User: A lone tryptophan sits on a strand of my target, an acyl-CoA N-acyltransferase from Actinomycetes, where an antibody Fv is modelled to dock.

The target is: MVGALAYRVGADGLEVVSLVAATPGGGVGTALLEAATTTAGEAGLARVWLITSNDNLRALRFYQRRGLRLVGVDRGAVDRARRLKPEIPLVGEDGIPLHDELVLELRTDVDG

The starting Fv is: VH: EVQLVESGGGLVQPGKSLKLSCEASGFTFNKYSMHWVRQAPGRGLESVAYITGKLKPEKYADAVKGRFTVSRDNAKNLLFLQMNILKSEDTAMYYCARMGTSLDYWGQGTMVTVSS VL: DIQMTQSPSSLPASLGDRVTINCQASQDVGSRLNWYQQKPGKAPKLLIYYASNLADGVPSRFSGSGSGRDSSFTISSLESEDIGSYYCQQSYSDPFTFGPGTKLEIK

Modelled complex:
């Protein structure tokens, strides 16, 4: 299995910073996310969470299919970042105007 | 239901020590980061310390580093705050709180008064 | 540390009023901002997380909005049980810091 997961532990849970699978669709991404969930539970954290941009429909599909729920929208986050890095494009994947960041979460506290 | 009950507050002289406890029930304690938040009389809220369910990392506000120690006993569902070298500015109501997505459940608090 | 400010510090209002409380952070905190209610003599209670999400069991007359450095909290029609202090908190960077509070009173 070839892939990588970077994460950060904070006051409010385990943040997935990046998730990369060398072979899309081979279950590597799912295995890495399950490892993150297990890591969060063993660390005594109640959630795994992450941020993705509003245009990244592939990530949104992947995470939501695996039980992550949308819990936040940072409206204009990409617009503010563009003021500092003007090279950030106005239009992202699939022709979607690039403006916002979305926060997704999976609770890792055990249900009964 | 989720319940958090603090105890161990009281009147203590500057330079002395005090240990607070928080008893948790109604949830799987070791799956949550637990936090201490304090409120000086007539003042706002201030984060003091937190500890993950694995006991690390533990983190402290600058004002209490080196003096306070947060700990927990997961077998007994207890959270602790050992407070050493107490100062008058440590006078506050001390709350324990559970971290879900945010601080979603709080205890009733225990009052600590540091006075000569 | 990220400093949080709130305005106003004290807010007298009449029953049925629309009440708005503002919160500013010393740096961009995105939508990682929460609101807590503290009724007199009681512990704080979570009302809003991630700027705009109502916590479970919180009445729909409460709402929040904002991102970046500025956020606001609104009670659409003030009720007597809403008396107390309201605190914003950033959850962007350790240590998570609170605003100084807004005391809401019936005039």
């Amino acid at each position: 299995m070839v892939g990588a997961l970077a994460y950060r532990v904070g006051a409010d849970g385990l943040e997935v910073v990046s998730l990369v699978a060398a072979t899309p669709g081979g279950g590597v991404g799912t295995a890495l996310l399950e490892a993150a969930t297990t890591t969060a539970g063993e660390a005594g954290l109640a959630r795994v969470w992450l941020i993705t941009s509003n245009d990244n429909l592939r990530a949104l599909r992947f995470y939501q299919r695996r039980g992550l729920r949308l819990v936040g929208v940072d409206r204009g986050a990409v617009d503010r970042a563009r003021r500092l890095k003007p090279e950030i494009p106005l239009v992202g994947e699939d022709g979607i105007p690039l403006h916002d960041e979305l926060v997704l979460e999976l609770r890792t506290d055990v249900d009964g | 239901e989720v319940q958090l009950v603090e105890s161990g507050g009281g009147l203590v002289q500057p330079g002395k020590s005090l240990k607070l406890s928080c008893e948790a029930s109604g949830f799987t304690f070791n799956k949550y980061s637990m936090h201490w938040v304090r409120q000086a009389p007539g003042r706002g809220l201030e984060s003091v310390a937190y500890i993950t369910g694995k006991l690390k990392p533990e983190k402290y506000a600058d004002a209490v580093k080196g003096r306070f120690t947060v700990s927990r006993d997961n077998a007994k569902n207890l959270l602790f705050l050992q407070m050493n070298i107490l100062k008058s500015e440590d006078t506050a109501m001390y709350y324990c709180a559970r971290m879900g997505t945010s601080l979603d459940y709080w205890g009733q608090g225990t009052m600590v008064t540091v006075s000569s | 540390d990220i400093q949080m400010t709130q305005s106003p510090s004290s807010l007298p209002a009449s029953l049925g009023d629309r009440v708005t409380i503002n919160c500013q952070a010393s740096q961009d905190v995105g939508s990682r901002l929460n609101w807590y209610q503290q009724k007199p003599g009681k512990a704080p209670k979570l009302l809003i997380y991630y700027a705009s999400n109502l916590a479970d069991g919180v009445p729909s007359r409460f709402s929040g909005s904002g991102s970046g450095r500025d956020s606001s909290f609104t009670i659409s029609s003030l009720e007597s049980e809403d008396i107390g202090s309201y605190y914003c908190q950033q959850s962007y960077s350790d240590p998570f810091t609170f605003g100084p509070g807004t005391k809401l009173e019936i005039k």

How do they meet?

Expert: The light chain (LC) rests R32 against that tryptophan, target W49, and follows target V71 to R75. The heavy chain (HC) covers the target loops around A11 and G44 and reaches E105 to D109. Numbering is sequential along each chain, and residues without HC or LC belong to the target. All structures here are predicted, and the binding outcomes are computed from them rather than measured.

User: Is the HC M99Q mutant likely to gain or lose affinity?

Expert: It is predicted to lose affinity. In CDR-H3, methionine lies against target D12, and glutamine touches A11 as well. HC S33 also gains A11, but HC T101 stops packing against E105, which may outweigh those additions. The starting design remains the running best.

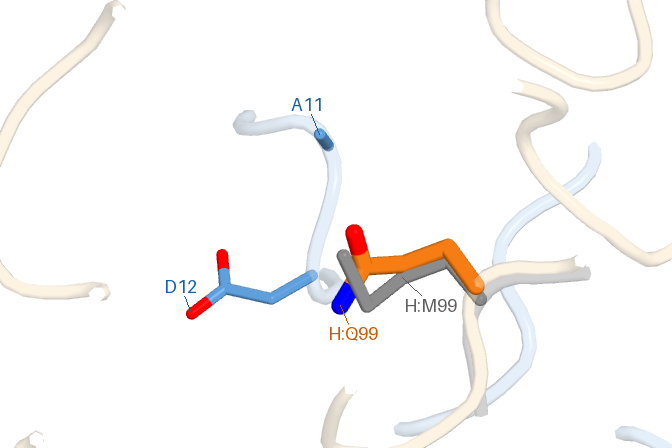
HC M99Q beside target A11 and D12, with the old side chain gray, the new one orange and target residues blue. Throughout, dashed lines are the polar contacts of just the one model drawn; the discussion ignores those that don't recur across predictions.

User: Is LC Y50K worth pursuing for binding?

Expert: No, it is predicted to bind far worse. This CDR-L2 tyrosine hydrogen-bonds to target R47 and covers V71, G72 and V103. The mutant cannot be placed reliably, but lysine plausibly sacrifices the ring's packing while bringing positive charge near R47.

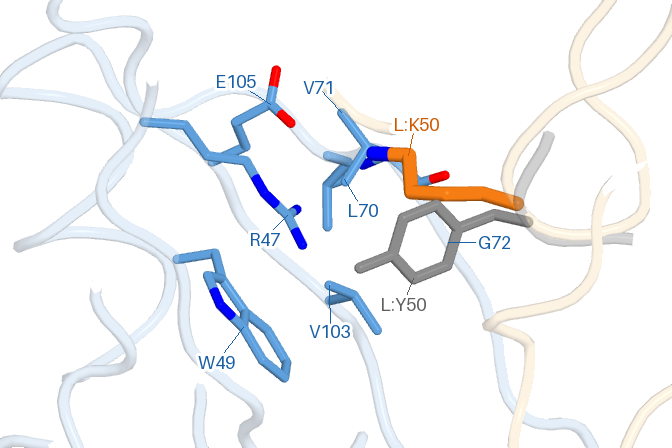
LC Y50K laid onto the earlier pose, near target R47, V71, G72 and V103.

User: For LC S31E, LC Y50R and LC F96L together, which way does binding move?

Expert: Sharply downward in the prediction, with no dependable docking. Originally, LC S31 bonds to the target V73 backbone beside D74, and LC F96 touches A11 and D12. Glutamate near D74 and arginine near R47 could both be repelled, though no mutation can be blamed individually.

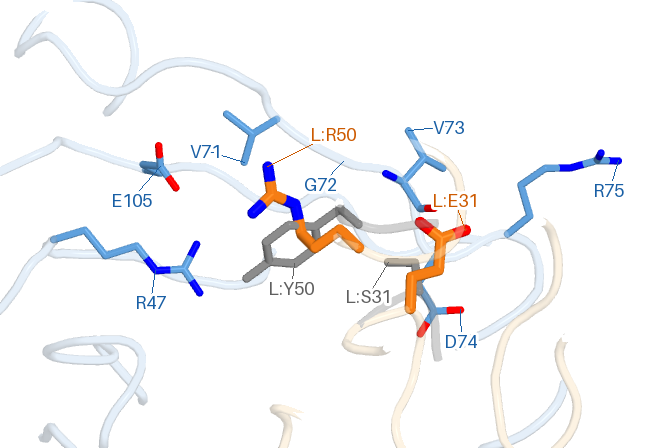
LC Y50R and LC S31E with target R47 and V71 to R75.

User: With HC R98Y, LC D28S, LC S31A and LC Y50R, would the binder hold on more firmly?

Expert: No, much less firmly, as modelled. The mutations remove like-charge pairings of HC R98 with target R107 and LC D28 with D74. They also remove LC D28's salt bridge to R80, the LC S31 hydroxyl and the LC Y50 ring. Those losses may dominate, but the new arrangement is too uncertain to tell.

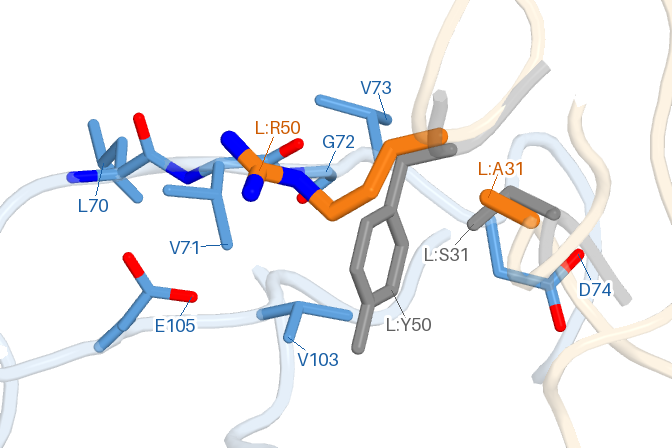
LC Y50R and LC S31A laid onto the earlier pose, along target L70 to D74.

User: I'm considering ordering HC H35Q, HC K54R and HC T101K with LC N53R. Is that better or worse than the running best?

Expert: Far worse, by prediction. All the original residues make hydrogen bonds: HC H35 to target A11, HC K54 to A43, HC T101 to E105 and LC N53 to V71. Longer side chains may not fit these spots, although no trustworthy structure emerges to show it.

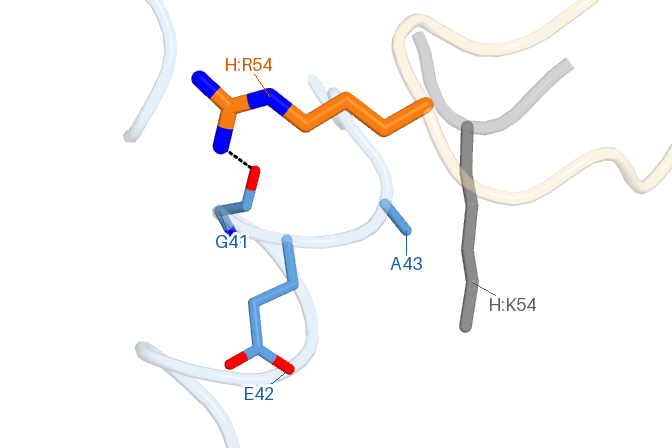
HC K54R beside target G41, E42 and A43.

User: So if I introduce HC T52I, HC T101H and LC S31I, does binding go down?

Expert: No, predicted binding goes up, and this becomes the running best. In CDR-L1, LC I31 trades serine's hydrogen bond for packing across target G72, V73, D74 and V103, a largely nonpolar patch that should suit isoleucine. LC Y50 gives up G72 and V103. HC I52 keeps L45 but loses the bond to A43, HC H101 preserves the bond to E105, and HC R98 no longer sits close to R107. The credit belongs to the set.

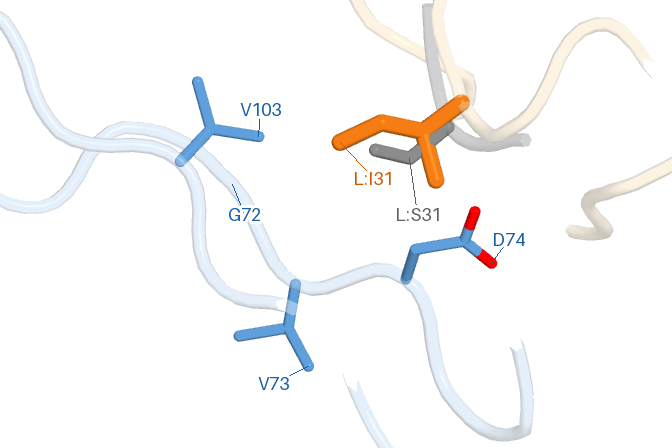
LC S31I against target G72, V73, D74 and V103.

User: Is adding LC G30Y likely to gain or lose affinity?

Expert: A large loss is predicted. The glycine only grazes target D74 and R80, while tyrosine packs against D74. Nearby, LC R32 gains a salt bridge to D12 but approaches the positive R47. That repulsion, or a loop shape needing glycine, may explain the loss.

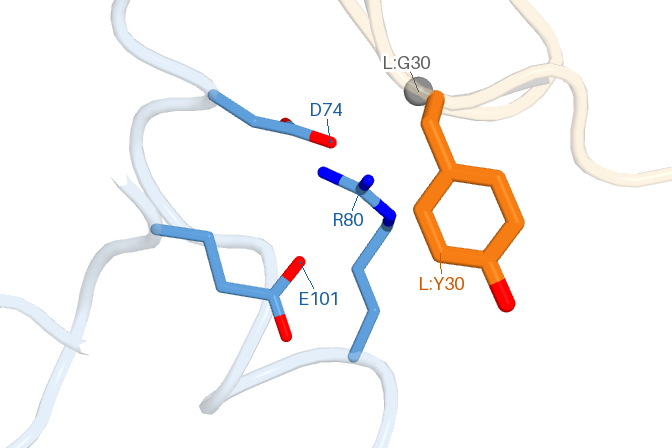
LC G30Y near target D74, R80 and E101.

User: Is the reversion LC I31S worth pursuing?

Expert: No, computed binding is far worse. Serine lacks the bulk that isoleucine spreads over target G72 to D74 and V103, and the mutant finds no convincing placement. This isolates LC I31 as important in the running best, even though the starting design docks with serine.

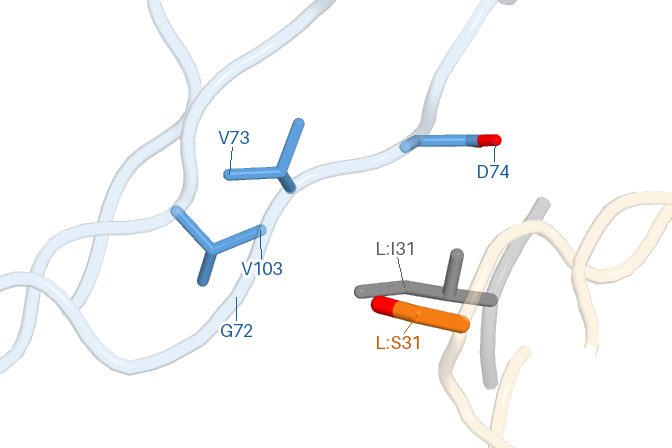
LC I31S with target G72, V73, D74 and V103.

User: Which direction does binding take with HC Y50I, HC L55P, HC M99G and LC D28S?

Expert: Steeply downward, as predicted. HC Y50 and HC M99 press on the target's A11 loop, which their smaller replacements hardly reach. HC P55 loses leucine's contact with A43, LC S28 loses the R80 salt bridge, and HC H101 leaves E105. The damage may be cumulative.

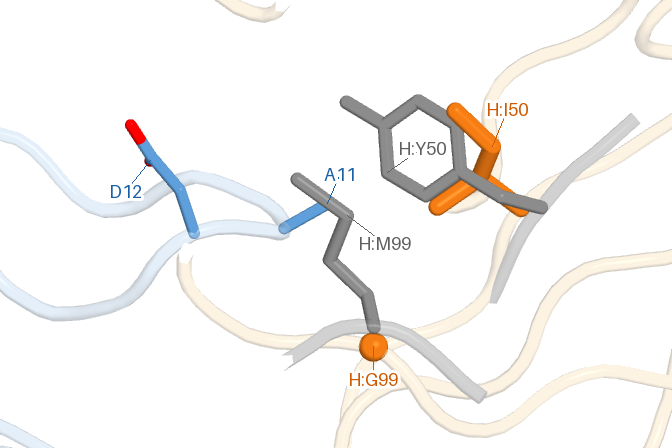
HC M99G and HC Y50I beside target A11 and D12.

User: Would HC Y32F, HC I52F and LC G30D give a firmer hold?

Expert: No, the modelled hold is weaker. HC F52 keeps target L45 and adds V9, G10 and A11. However, HC F32 lacks the hydroxyl that bonds to D109, LC D30 puts an acid in glancing contact with D74, and LC I31 slips off V73. The added packing apparently fails to compensate.

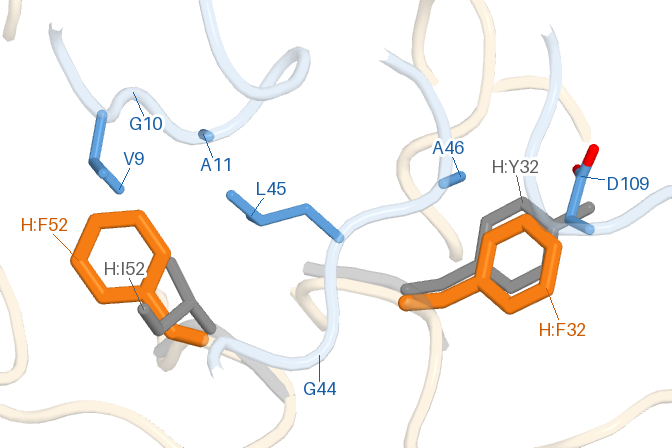
HC I52F and HC Y32F with target V9 to A11, L45, A46 and D109.

User: If I order HC G100L, should I expect better or worse binding than the running best?

Expert: Better, according to the prediction, so it is carried forward. Glycine barely reaches target D12, whereas leucine lies against R107. HC Y32 gains a hydrogen bond to R107, and HC H101 gains a backbone hydrogen bond to D12 and packing with R47. Leucine probably fills space along the arginine's hydrocarbon stem and steadies CDR-H3.

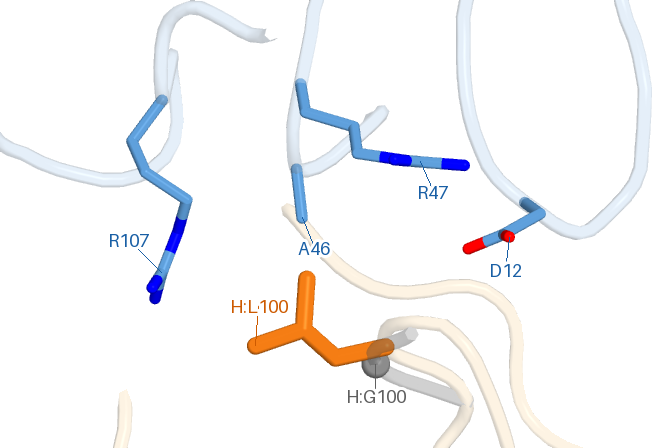
HC G100L among target D12, A46, R47 and R107.

User: So if I introduce HC Y50F, HC I52L and LC Y50L, does binding drop?

Expert: No, it is expected to hold about steady, and the running best stays. HC F50 still meets target A11, while HC L52 loosens from L45. LC L50 keeps V71 but loses hydrogen bonds to D12 and R47. HC L100 gains A46, while the new bonds from HC Y32 and HC H101 disappear. The contacts don't readily explain this tolerance.

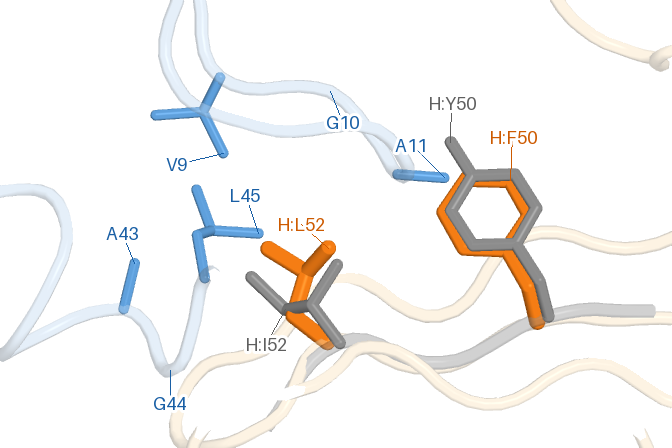
HC I52L and HC Y50F near target V9 to A11 and A43 to L45.

User: Is HC L55G likely to gain or lose affinity?

Expert: Likely neither, as predicted affinity holds. In this background, neither residue at this CDR-H2 position keeps a stable contact with the target, so there seems little to lose. The mutation is not kept.

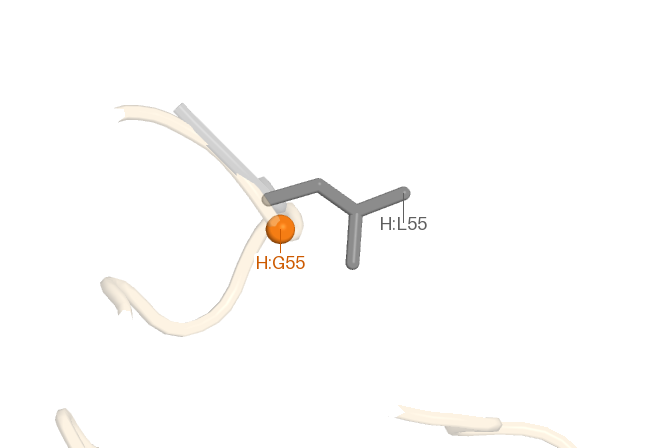
HC L55G, with no target residue near enough to draw.

User: Is the combination of HC N30D, HC M99Q, LC D94E and LC F96Y worth pursuing?

Expert: Yes, it is predicted to bind better and becomes the running best. In CDR-L3, LC D94 has no lasting contact, but the longer glutamate bonds to the target A11 backbone despite nearby D12. HC Q99 adds A11 to its D12 contact, LC Y96 eases off A11, and HC position 30 still only brushes G44. HC I52 shifts from L45 to G10 and A11, and HC Y32 replaces HC G53 in bonding to G44. Since HC M99Q alone is unfavourable in the starting design, it may either depend on context or be a passenger here.

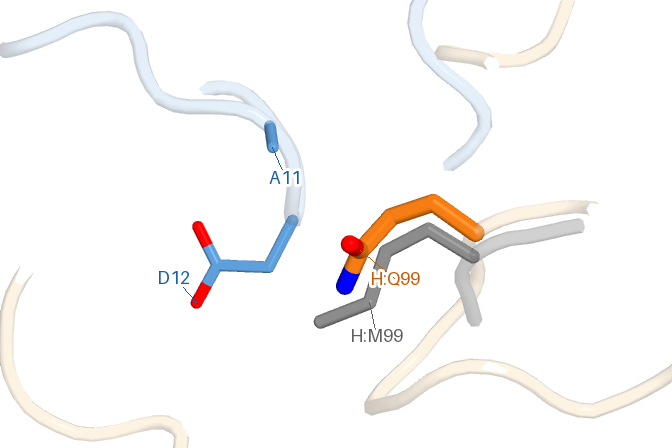
HC M99Q next to target A11 and D12.

User: For LC I31A, what is the direction of any change?

Expert: Downward, with weaker computed binding. Isoleucine spans target G72, V73 and D74, but alanine reaches only D74. LC Y50 picks up G72 and V103, while HC H101 loses R47 and E105. As with serine, a small side chain seems to underfill the patch.

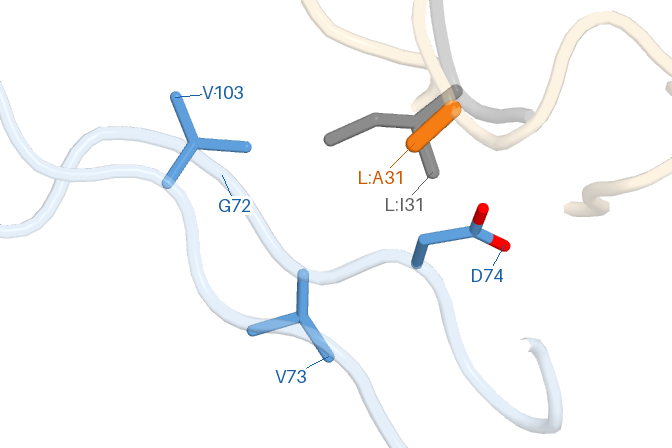
LC I31A facing target G72, V73, D74 and V103.

User: Would the binder grip more firmly with HC G53A, LC N53Y and LC Y96H?

Expert: No, less firmly in the prediction. HC A53 packs against target G44, which glycine only skims. LC Y53 exchanges a hydrogen bond to the V71 backbone for contact with G72, and LC H96 loses tyrosine's faint touch on A11 and D12. Bonds from HC K54 to E42 and HC H101 to E105 also vanish, so polar losses may outweigh the packing.

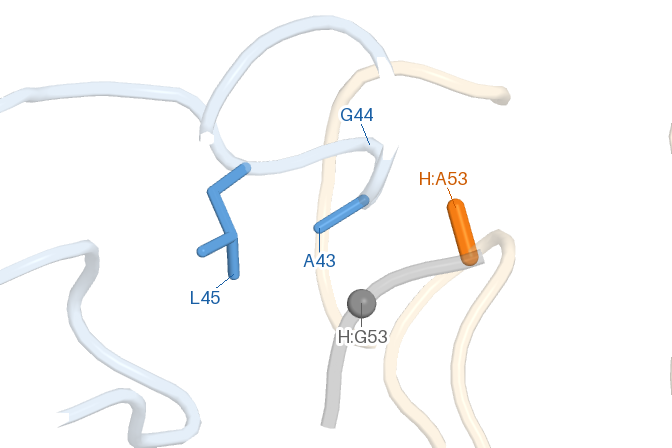
HC G53A beside target A43, G44 and L45.

User: Which design is best overall?

Expert: The one carrying HC N30D, T52I, M99Q, G100L and T101H with LC S31I, D94E and F96Y. It is predicted to bind far better than the start, with a confidently modelled interface.

Its sequence is: VH: EVQLVESGGGLVQPGKSLKLSCEASGFTFDKYSMHWVRQAPGRGLESVAYIIGKLKPEKYADAVKGRFTVSRDNAKNLLFLQMNILKSEDTAMYYCARQLHSLDYWGQGTMVTVSS VL: DIQMTQSPSSLPASLGDRVTINCQASQDVGIRLNWYQQKPGKAPKLLIYYASNLADGVPSRFSGSGSGRDSSFTISSLESEDIGSYYCQQSYSEPYTFGPGTKLEIK

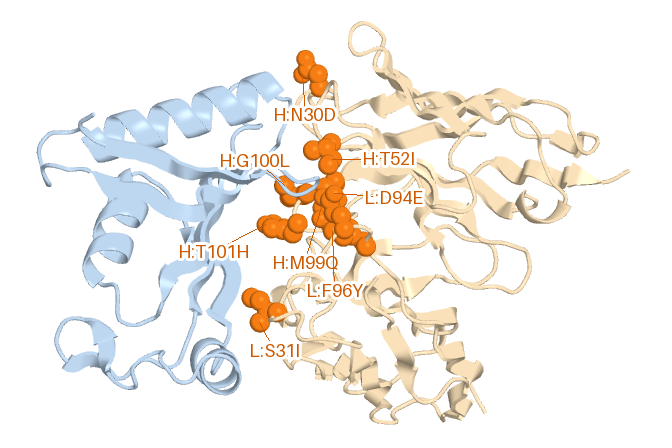
The final complex, with the target pale blue, the binder pale orange and side chains differing from the start as orange spheres.

User: What does this target want from a binder?

Expert: The predictions most clearly favor aliphatic bulk at two places: isoleucine at LC 31 over target G72 to D74, and leucine at HC 100 against R107. With less certainty, since the evidence comes from combinations, they favor hydrogen bonds from HC Y32 to D109, HC H101 to E105, LC N53 to V71 and LC E94 to A11, along with an acid at LC 28 for R80 and a ring at HC 50 against A11.

LC 50 appears to want an uncharged side chain on target V71, either tyrosine or, in one combination, leucine. The predictions argue against positive charge there, small residues at LC 31, and replacing LC G30 with tyrosine.